# Mutations in a minibinder designed against a MarR family regulator

The starting design is a 67-residue minibinder with three helices, rich in phenylalanine and arginine. It has no reliably predicted position on its target, a MarR family winged helix-turn-helix transcriptional regulator from Bacillaceae. All structures and binding changes described here are computed, not observed in experiments.

Target sequence: MSQDADMNVYEQLLISLKKVHRSSVDVMKQNAQELSPGQLFLLFMIYEHGKMKMTDIAHYFGITPGAATGIADKLEKQALIERGRDANDRRMVVISLSDKGLAYVLNQKKAHVKVFESIFGQFSEEELAATVHSLNKIYHALDQYQAEHSSD

Starting binder sequence: EDEVDEFFELFFDAPNFDAFYAALQLAADLFPAIARRRGRGSRRARRRMRRMIRRFEDFFFRYLFRF

Co-folded model of the target and the binder:
């Protein structure tokens, strides 16, 4: 037998986390097929900040300014972002979402919410809130363990 | 021709989440070995790679749970 008939609670937790993670990834893959995950990530990041300096993008990802320019070139070619100069320092290249890029982000957020509503719509608000609470506790415990057992 | 930039482009250009996640896990597994072979500069490259991995992992969780 590959495992005991009576799994302990820690094994059950590990298996459940793996299952939820794997299934959530599969759902997300269906929802974001038109852009690469990295392209989508950058668009959401710009959306949250409104505007971002090219140097901040490079520092955030730990890449060179040349690489940051390269990804911006790819997104600008798709008309998803706009490039400009900082109002206070015209040497600084500033990136913002185009109208097309903003519409794409907003549509993805709406589509993502609709998928979750479809999947979890039969759950009560109380049930969902309790689940969110438990997941946050799990995250905090894992994060704390990492902080105590990792120096880098 | 920066190794960290090359891994970043691999993640950024990944065609789907399967390829993205696979590349992220591979980079996390392989980069320490590559850095050891290079010697000088490996600490900086390792820090940059860890930062990149952390940012993409944070996006992944945010995308799933935070919106």
């Amino acid at each position: 037998m590959s495992q005991d008939a009576d799994m302990n609670v820690y094994e059950q937790l590990l298996i459940s986390l793996k299952k939820v993670h794997r299934s959530s990834v599969d759902v997300m893959k269906q929802n974001a097929q038109e852009l690469s995950p990295g392209q989508l990530f950058l668009l959401f990041m710009i959306y949250e900040h409104g505007k971002m300096k090219m140097t901040d993008i490079a520092h955030y990802f730990g890449i060179t300014p040349g690489a940051a320019t390269g990804i911006a070139d790819k997104l600008e070619k798709q008309a998803l972002i706009e490039r400009g100069r900082d109002a206070n320092d015209r040497r600084m290249v500033v990136i913002s979402l185009s109208d097309k890029g903003l519409a794409y982000v907003l549509n993805q957020k709406k589509a993502h919410v609709k998928v979750f509503e479809s999947i979890f719509g039969q759950f009560s608000e109380e049930e969902l809130a309790a689940t969110v609470h438990s997941l946050n506790k799990i995250y905090h415990a894992l994060d704390q363990y990492q902080a105590e057992h990792s120096s880098d | 021709e920066d190794e960290v930039d090359e891994f970043f482009e691999l993640f950024f250009d990944a065609p789907n989440f399967d390829a993205f996640y696979a590349a992220l896990q591979l980079a996390a597994d392989l980069f320490p070995a590559i850095a050891r072979r290079r010697g000088r500069g490996s600490r900086r490259a390792r820090r940059r790679m860890r930062r990149m991995i952390r940012r993409f992992e944070d996006f992944f969780f945010r995308y799933l749970f935070r919106f």

Mutations always refer to the binder, and each design is compared with the best design so far.

## N16->D and F65->L

N16 and F65 are loop residues with no assignable contacts. Together, N16->D and F65->L are predicted to leave binding about the same. The binder's position remains uncertain, and neither mutation is kept.

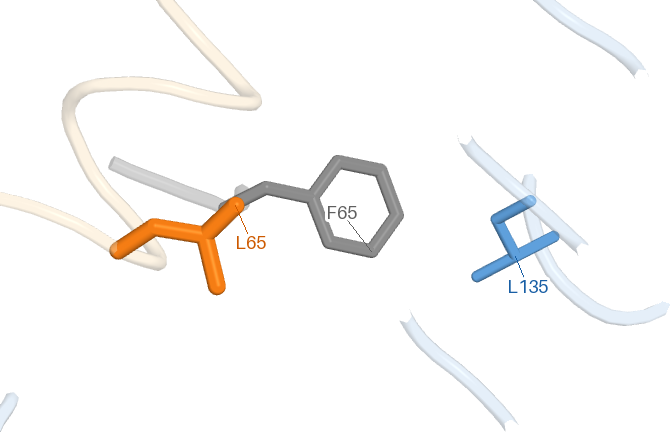
Close-up of F65->L with target L135, showing the old side chain in gray, the new one in orange and the target in blue. Dashes in these pictures mark polar contacts in a single prediction; the discussion ignores those that don't recur across predictions.

## F8->L and N16->V

F8 lies in helix 1 and, like N16, has no defined partner. After F8->L and N16->V, the modelled binder likely binds more loosely. It still lacks a settled position, and the loss cannot be assigned to either mutation. Both are discarded.

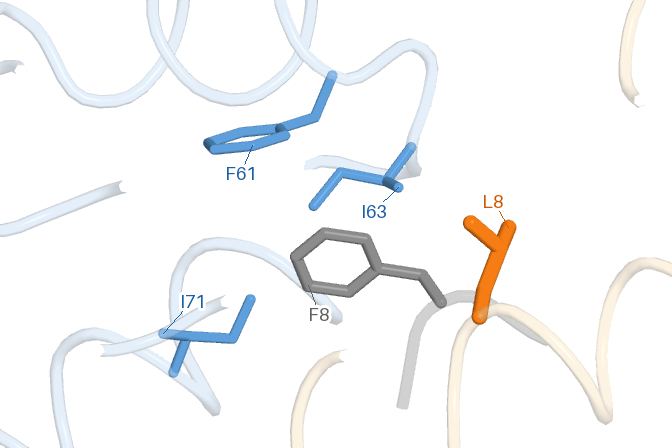
F8->L with target F61, I63 and I71.

## F12->D

F12 is another helix 1 aromatic without assignable contacts. F12->D probably impairs binding, according to the model, and is dropped. Placement stays uncertain, but a charged carboxylate may be a poor substitute for a hydrophobic side chain here.

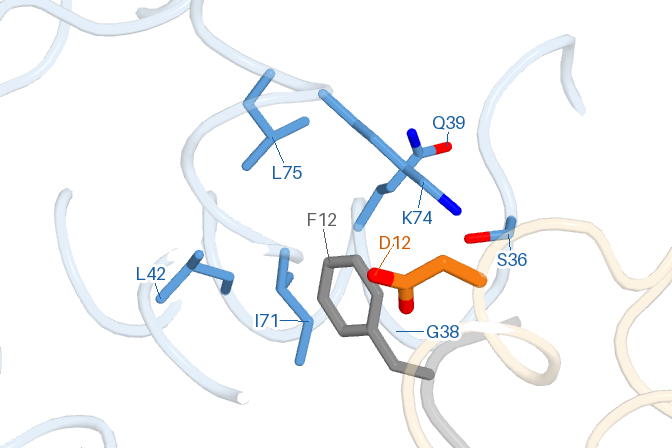
F12->D with target residues including G38, L42 and I71.

## D2->Q

D2 precedes helix 1, and its partners are unknown. D2->Q is predicted to make binding weaker, so aspartate stays. The mutation removes a negative charge, but no dependable contacts explain the result.

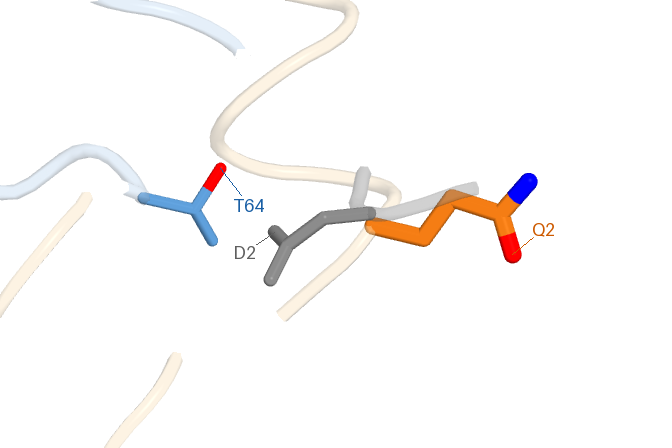
D2->Q with target T64.

## V4->S

V4, early in helix 1, also has no established contacts. After V4->S, the binder is expected to bind much as before. The small polar side chain brings no defined binding position and is not adopted.

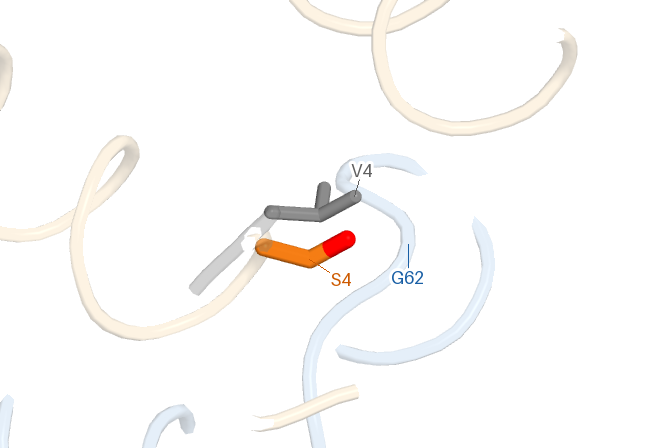
V4->S with target G62.

## D5->P

D5 is the next residue of helix 1, again without known partners. D5->P probably impairs binding in the model and is rejected. The interface remains undefined, though proline, which lacks a backbone NH, may disturb the helix.

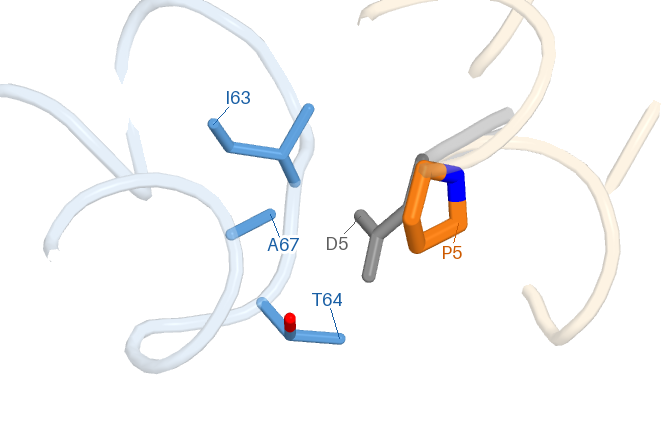
D5->P with target I63, T64 and A67.

## F61->N

Binder F61 lies in helix 3, with no contacts yet defined. F61->N is predicted to make binding stronger and is carried forward. The binder now takes up a defined position, although N61 has no consistent partner. Removing one of several neighboring aromatics may favor a single arrangement over competing ones.

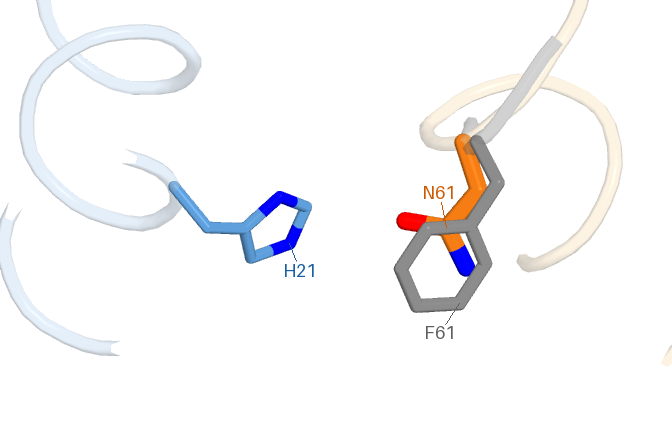
Binder F61->N with target H21.

## R51->L

R51, in helix 3, rests against target Y60 and F61. After R51->L, predicted binding is essentially unchanged, and arginine stays. Leucine only grazes target H59, Y60 and G62, which suggests that the original packing contributes modestly.

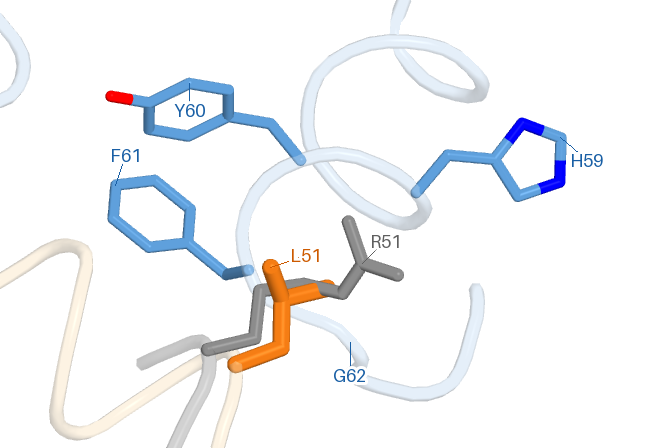
R51->L with target H59, Y60, F61 and G62.

## R48->H

R48, in helix 3, hydrogen-bonds to the backbone of target G62. R48->H probably impairs binding severely, according to the model, and is discarded. The binder loses its defined position. Histidine may be too short to reach a backbone carbonyl that arginine's long, flexible side chain can engage.

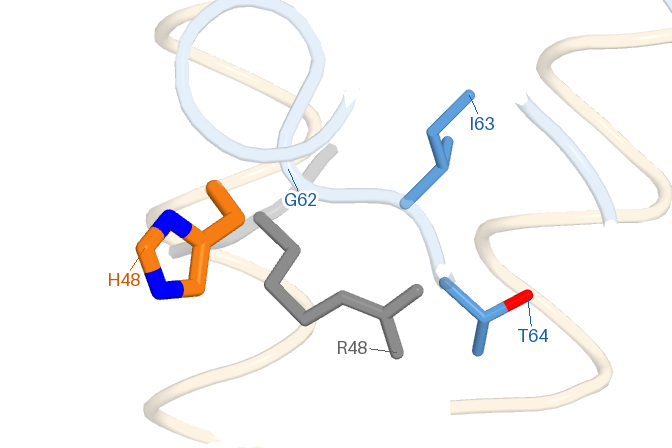
R48->H with target G62, I63 and T64.

## F20->M

F20, in helix 2, lies against target P37. F20->M is predicted to make binding stronger and joins the best design so far. Methionine keeps the contact, while binder F12 loses its packing against target K74. A flexible hydrophobic chain may fit the proline better, although the contacts show no obvious gain.

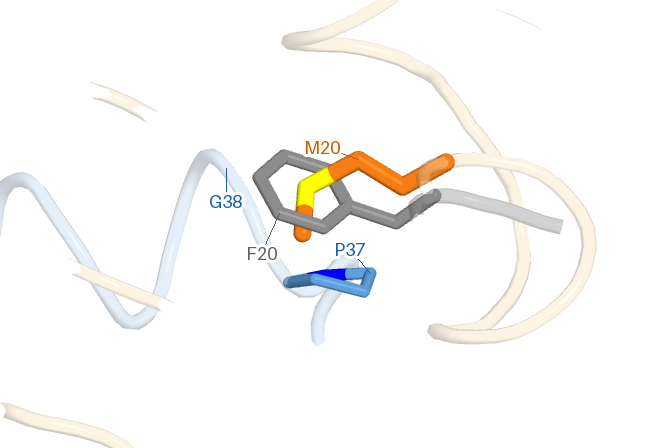
F20->M with target P37 and G38.

## Y63->V

Y63, in the C-terminal loop, has no persistent contact with the target. After Y63->V, the modelled binder likely binds as before. Valine meets target F44, and binder R62 gains a salt bridge with target E48. These contacts bring no evident net benefit, and tyrosine stays.

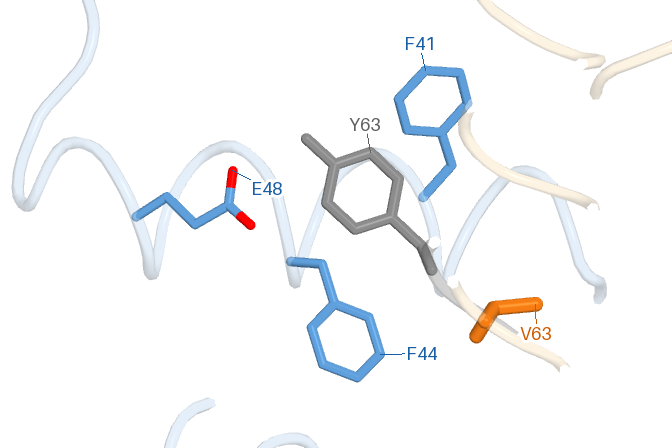
Y63->V with target F41, F44 and E48.

## F12->L and R62->N

F12 packs against target G38, Q39, L42 and I71, and its backbone hydrogen-bonds to target S36. R62, in helix 3, has no regular partner. F12->L with R62->N probably improves binding in the model, and both are kept.

L12 retains the hydrogen bond and the packing against target G38 and I71, while N62 makes no lasting contact. Neither mutation can be credited alone. Unlike the earlier aspartate, leucine preserves the hydrophobic character this site appears to prefer.

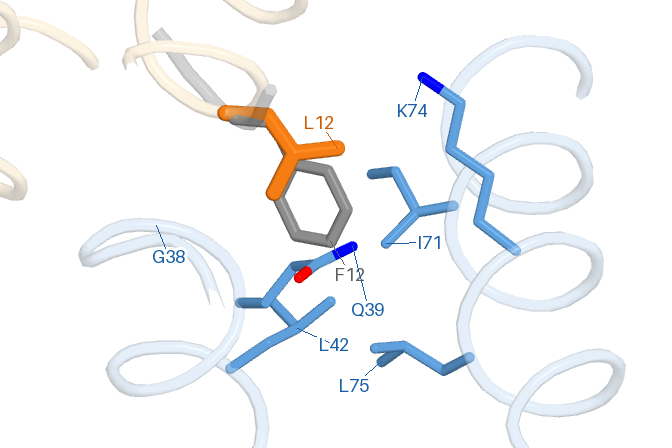
F12->L with target residues including G38, Q39, L42 and I71.

## N16->F

N16, between helices 1 and 2, just brushes target P37. N16->F is predicted to make binding much weaker and is rejected. The binder no longer has a reliable position. This loop may prefer a small polar residue, consistent with the neutral aspartate design and the poorer valine design, although each carried a second mutation.

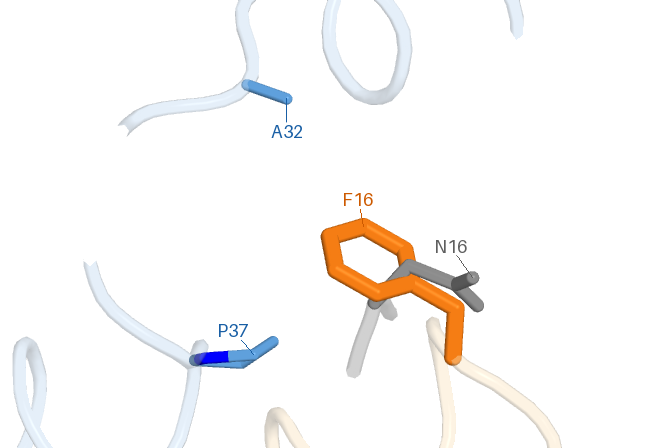
N16->F laid onto the earlier design's pose, with target A32 and P37.

## F59->Y

F59, in helix 3, contacts target P37, L40 and F41. After F59->Y, the binder is expected to bind about as well, so phenylalanine stays. Of those partners, tyrosine keeps only target F41. Binder R55 loses its contact with that residue, while binder L64 gains one with target V25, so the changes may offset each other.

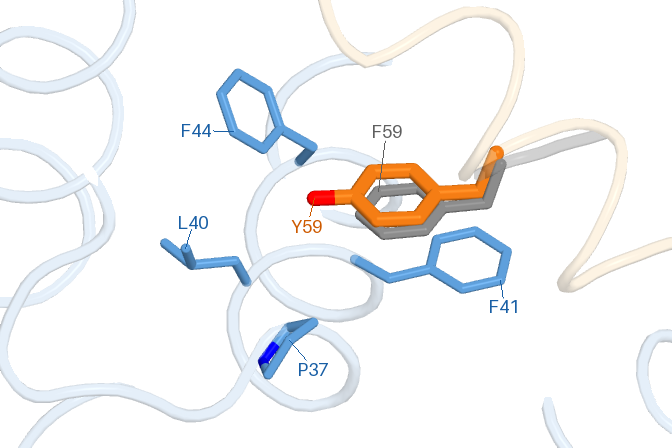
F59->Y with target P37, L40, F41 and F44.

## V4->A

V4 now makes glancing contact with target G62. V4->A probably impairs binding, according to the model, and is dropped. Alanine lightly touches target G62 and I63. These contacts do not explain the loss, and small size alone is unconvincing because serine was tolerated in the starting design.

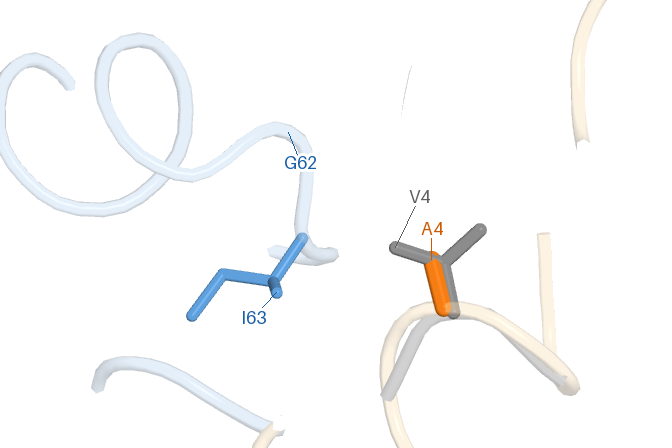
V4->A with target G62 and I63.

## F60->Y

Binder F60, in helix 3, packs against target K29. F60->Y is predicted to make binding stronger and is retained. Tyrosine keeps the packing and adds a hydrogen bond to K29, while binder F65 gains contact with target H21. A ring bearing a hydroxyl plausibly suits lysine, which has both a hydrocarbon stem and a charged tip.

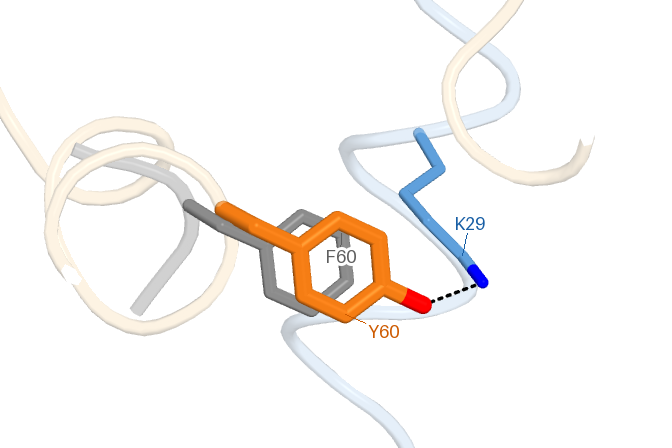
Binder F60->Y with target K29.

## A22->E

A22, in helix 2, has no sustained target contact. After A22->E, predicted binding stays about the same, and alanine is kept. Glutamate also finds no partner, presumably because this position lies outside the interface.

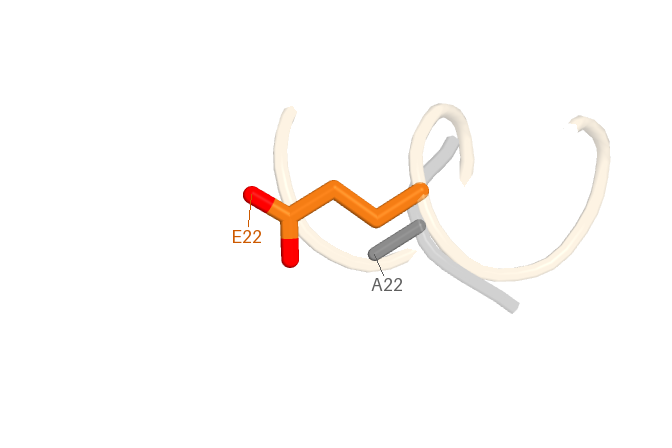
A22->E, with no target residue close enough to be drawn.

## L64->G

L64, in the C-terminal loop, packs against target V25, M28 and K29. L64->G probably improves binding in the model and is kept.

Glycine only skims target M28 and H112, but the surrounding contacts shift. Binder F17 gains packing against target A32, the backbone of binder Y60 hydrogen-bonds to target K29, and binder N62 hydrogen-bonds to target H21. Binder Y63 leaves target F44, and binder R66 loses its salt bridge with target E48 and its backbone hydrogen bond to target H112. Glycine's flexibility may let the tail settle into a better arrangement.

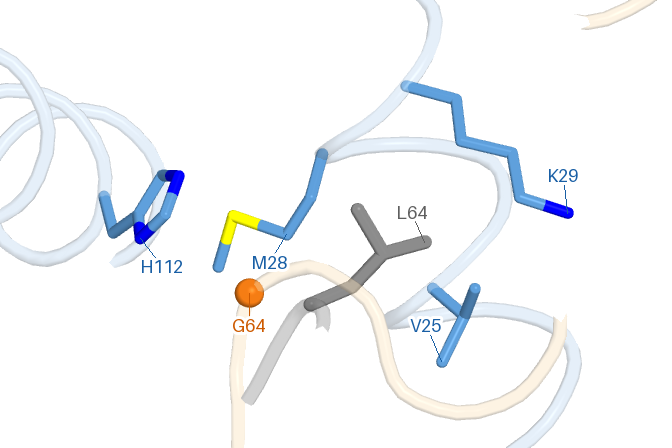
L64->G with target V25, M28, K29 and H112.

## The final design

The best design overall carries F12->L, F20->M, F60->Y, F61->N, R62->N and L64->G. It is predicted to bind far better than the starting design, through a confidently modelled interface.

Final binder sequence: EDEVDEFFELFLDAPNFDAMYAALQLAADLFPAIARRRGRGSRRARRRMRRMIRRFEDFYNNYGFRF

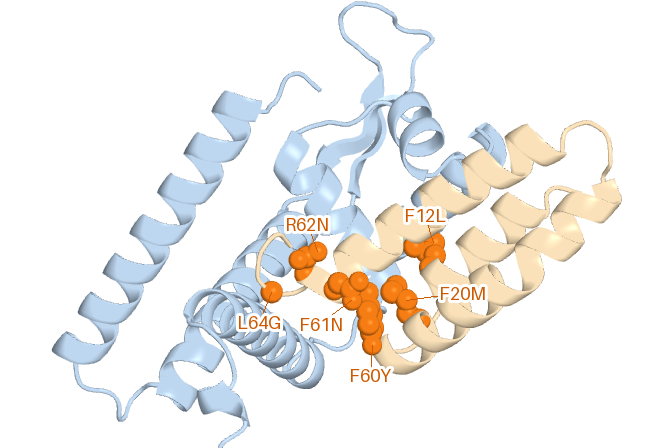
The final complex, with the target in pale blue, the binder in pale orange and side chains that differ from the start as orange spheres.

## What the predictions favor for this target

The predictions favor hydrophobic coverage of target P37, F41, F61 and I71. Binder F8, M52, R55 and F56 gather around target F61, with R55, F56, F59 and F67 covering target F41. Binder F17, M20 and F59 meet target P37, and binder F8 and L12 meet target I71. Methionine is preferred to phenylalanine at binder position 20, and leucine suits position 12. Several of these residues were never varied, so their roles rest on modelled contacts alone.

Polar contacts accompany this packing. Binder R48 reaches the backbone of target G62, where a long hydrogen-bond donor appears particularly important. Binder D5 hydrogen-bonds to target T64, and binder D13 forms a salt bridge with target K74.

Near the binder's C-terminus, the predictions favor tyrosine at 60 against target K29, asparagines at 61 and 62 beside target H21, and glycine at 64. In this arrangement, binder Y63 packs against target M28, K29, A32 and L40 and hydrogen-bonds to target Q108 and H112, while binder F65 covers target H21, S24 and V25.

The predictions argue most strongly against histidine at binder position 48 and phenylalanine at 16. They also disfavor glutamine at 2, alanine at 4, proline at 5 and aspartate at 12.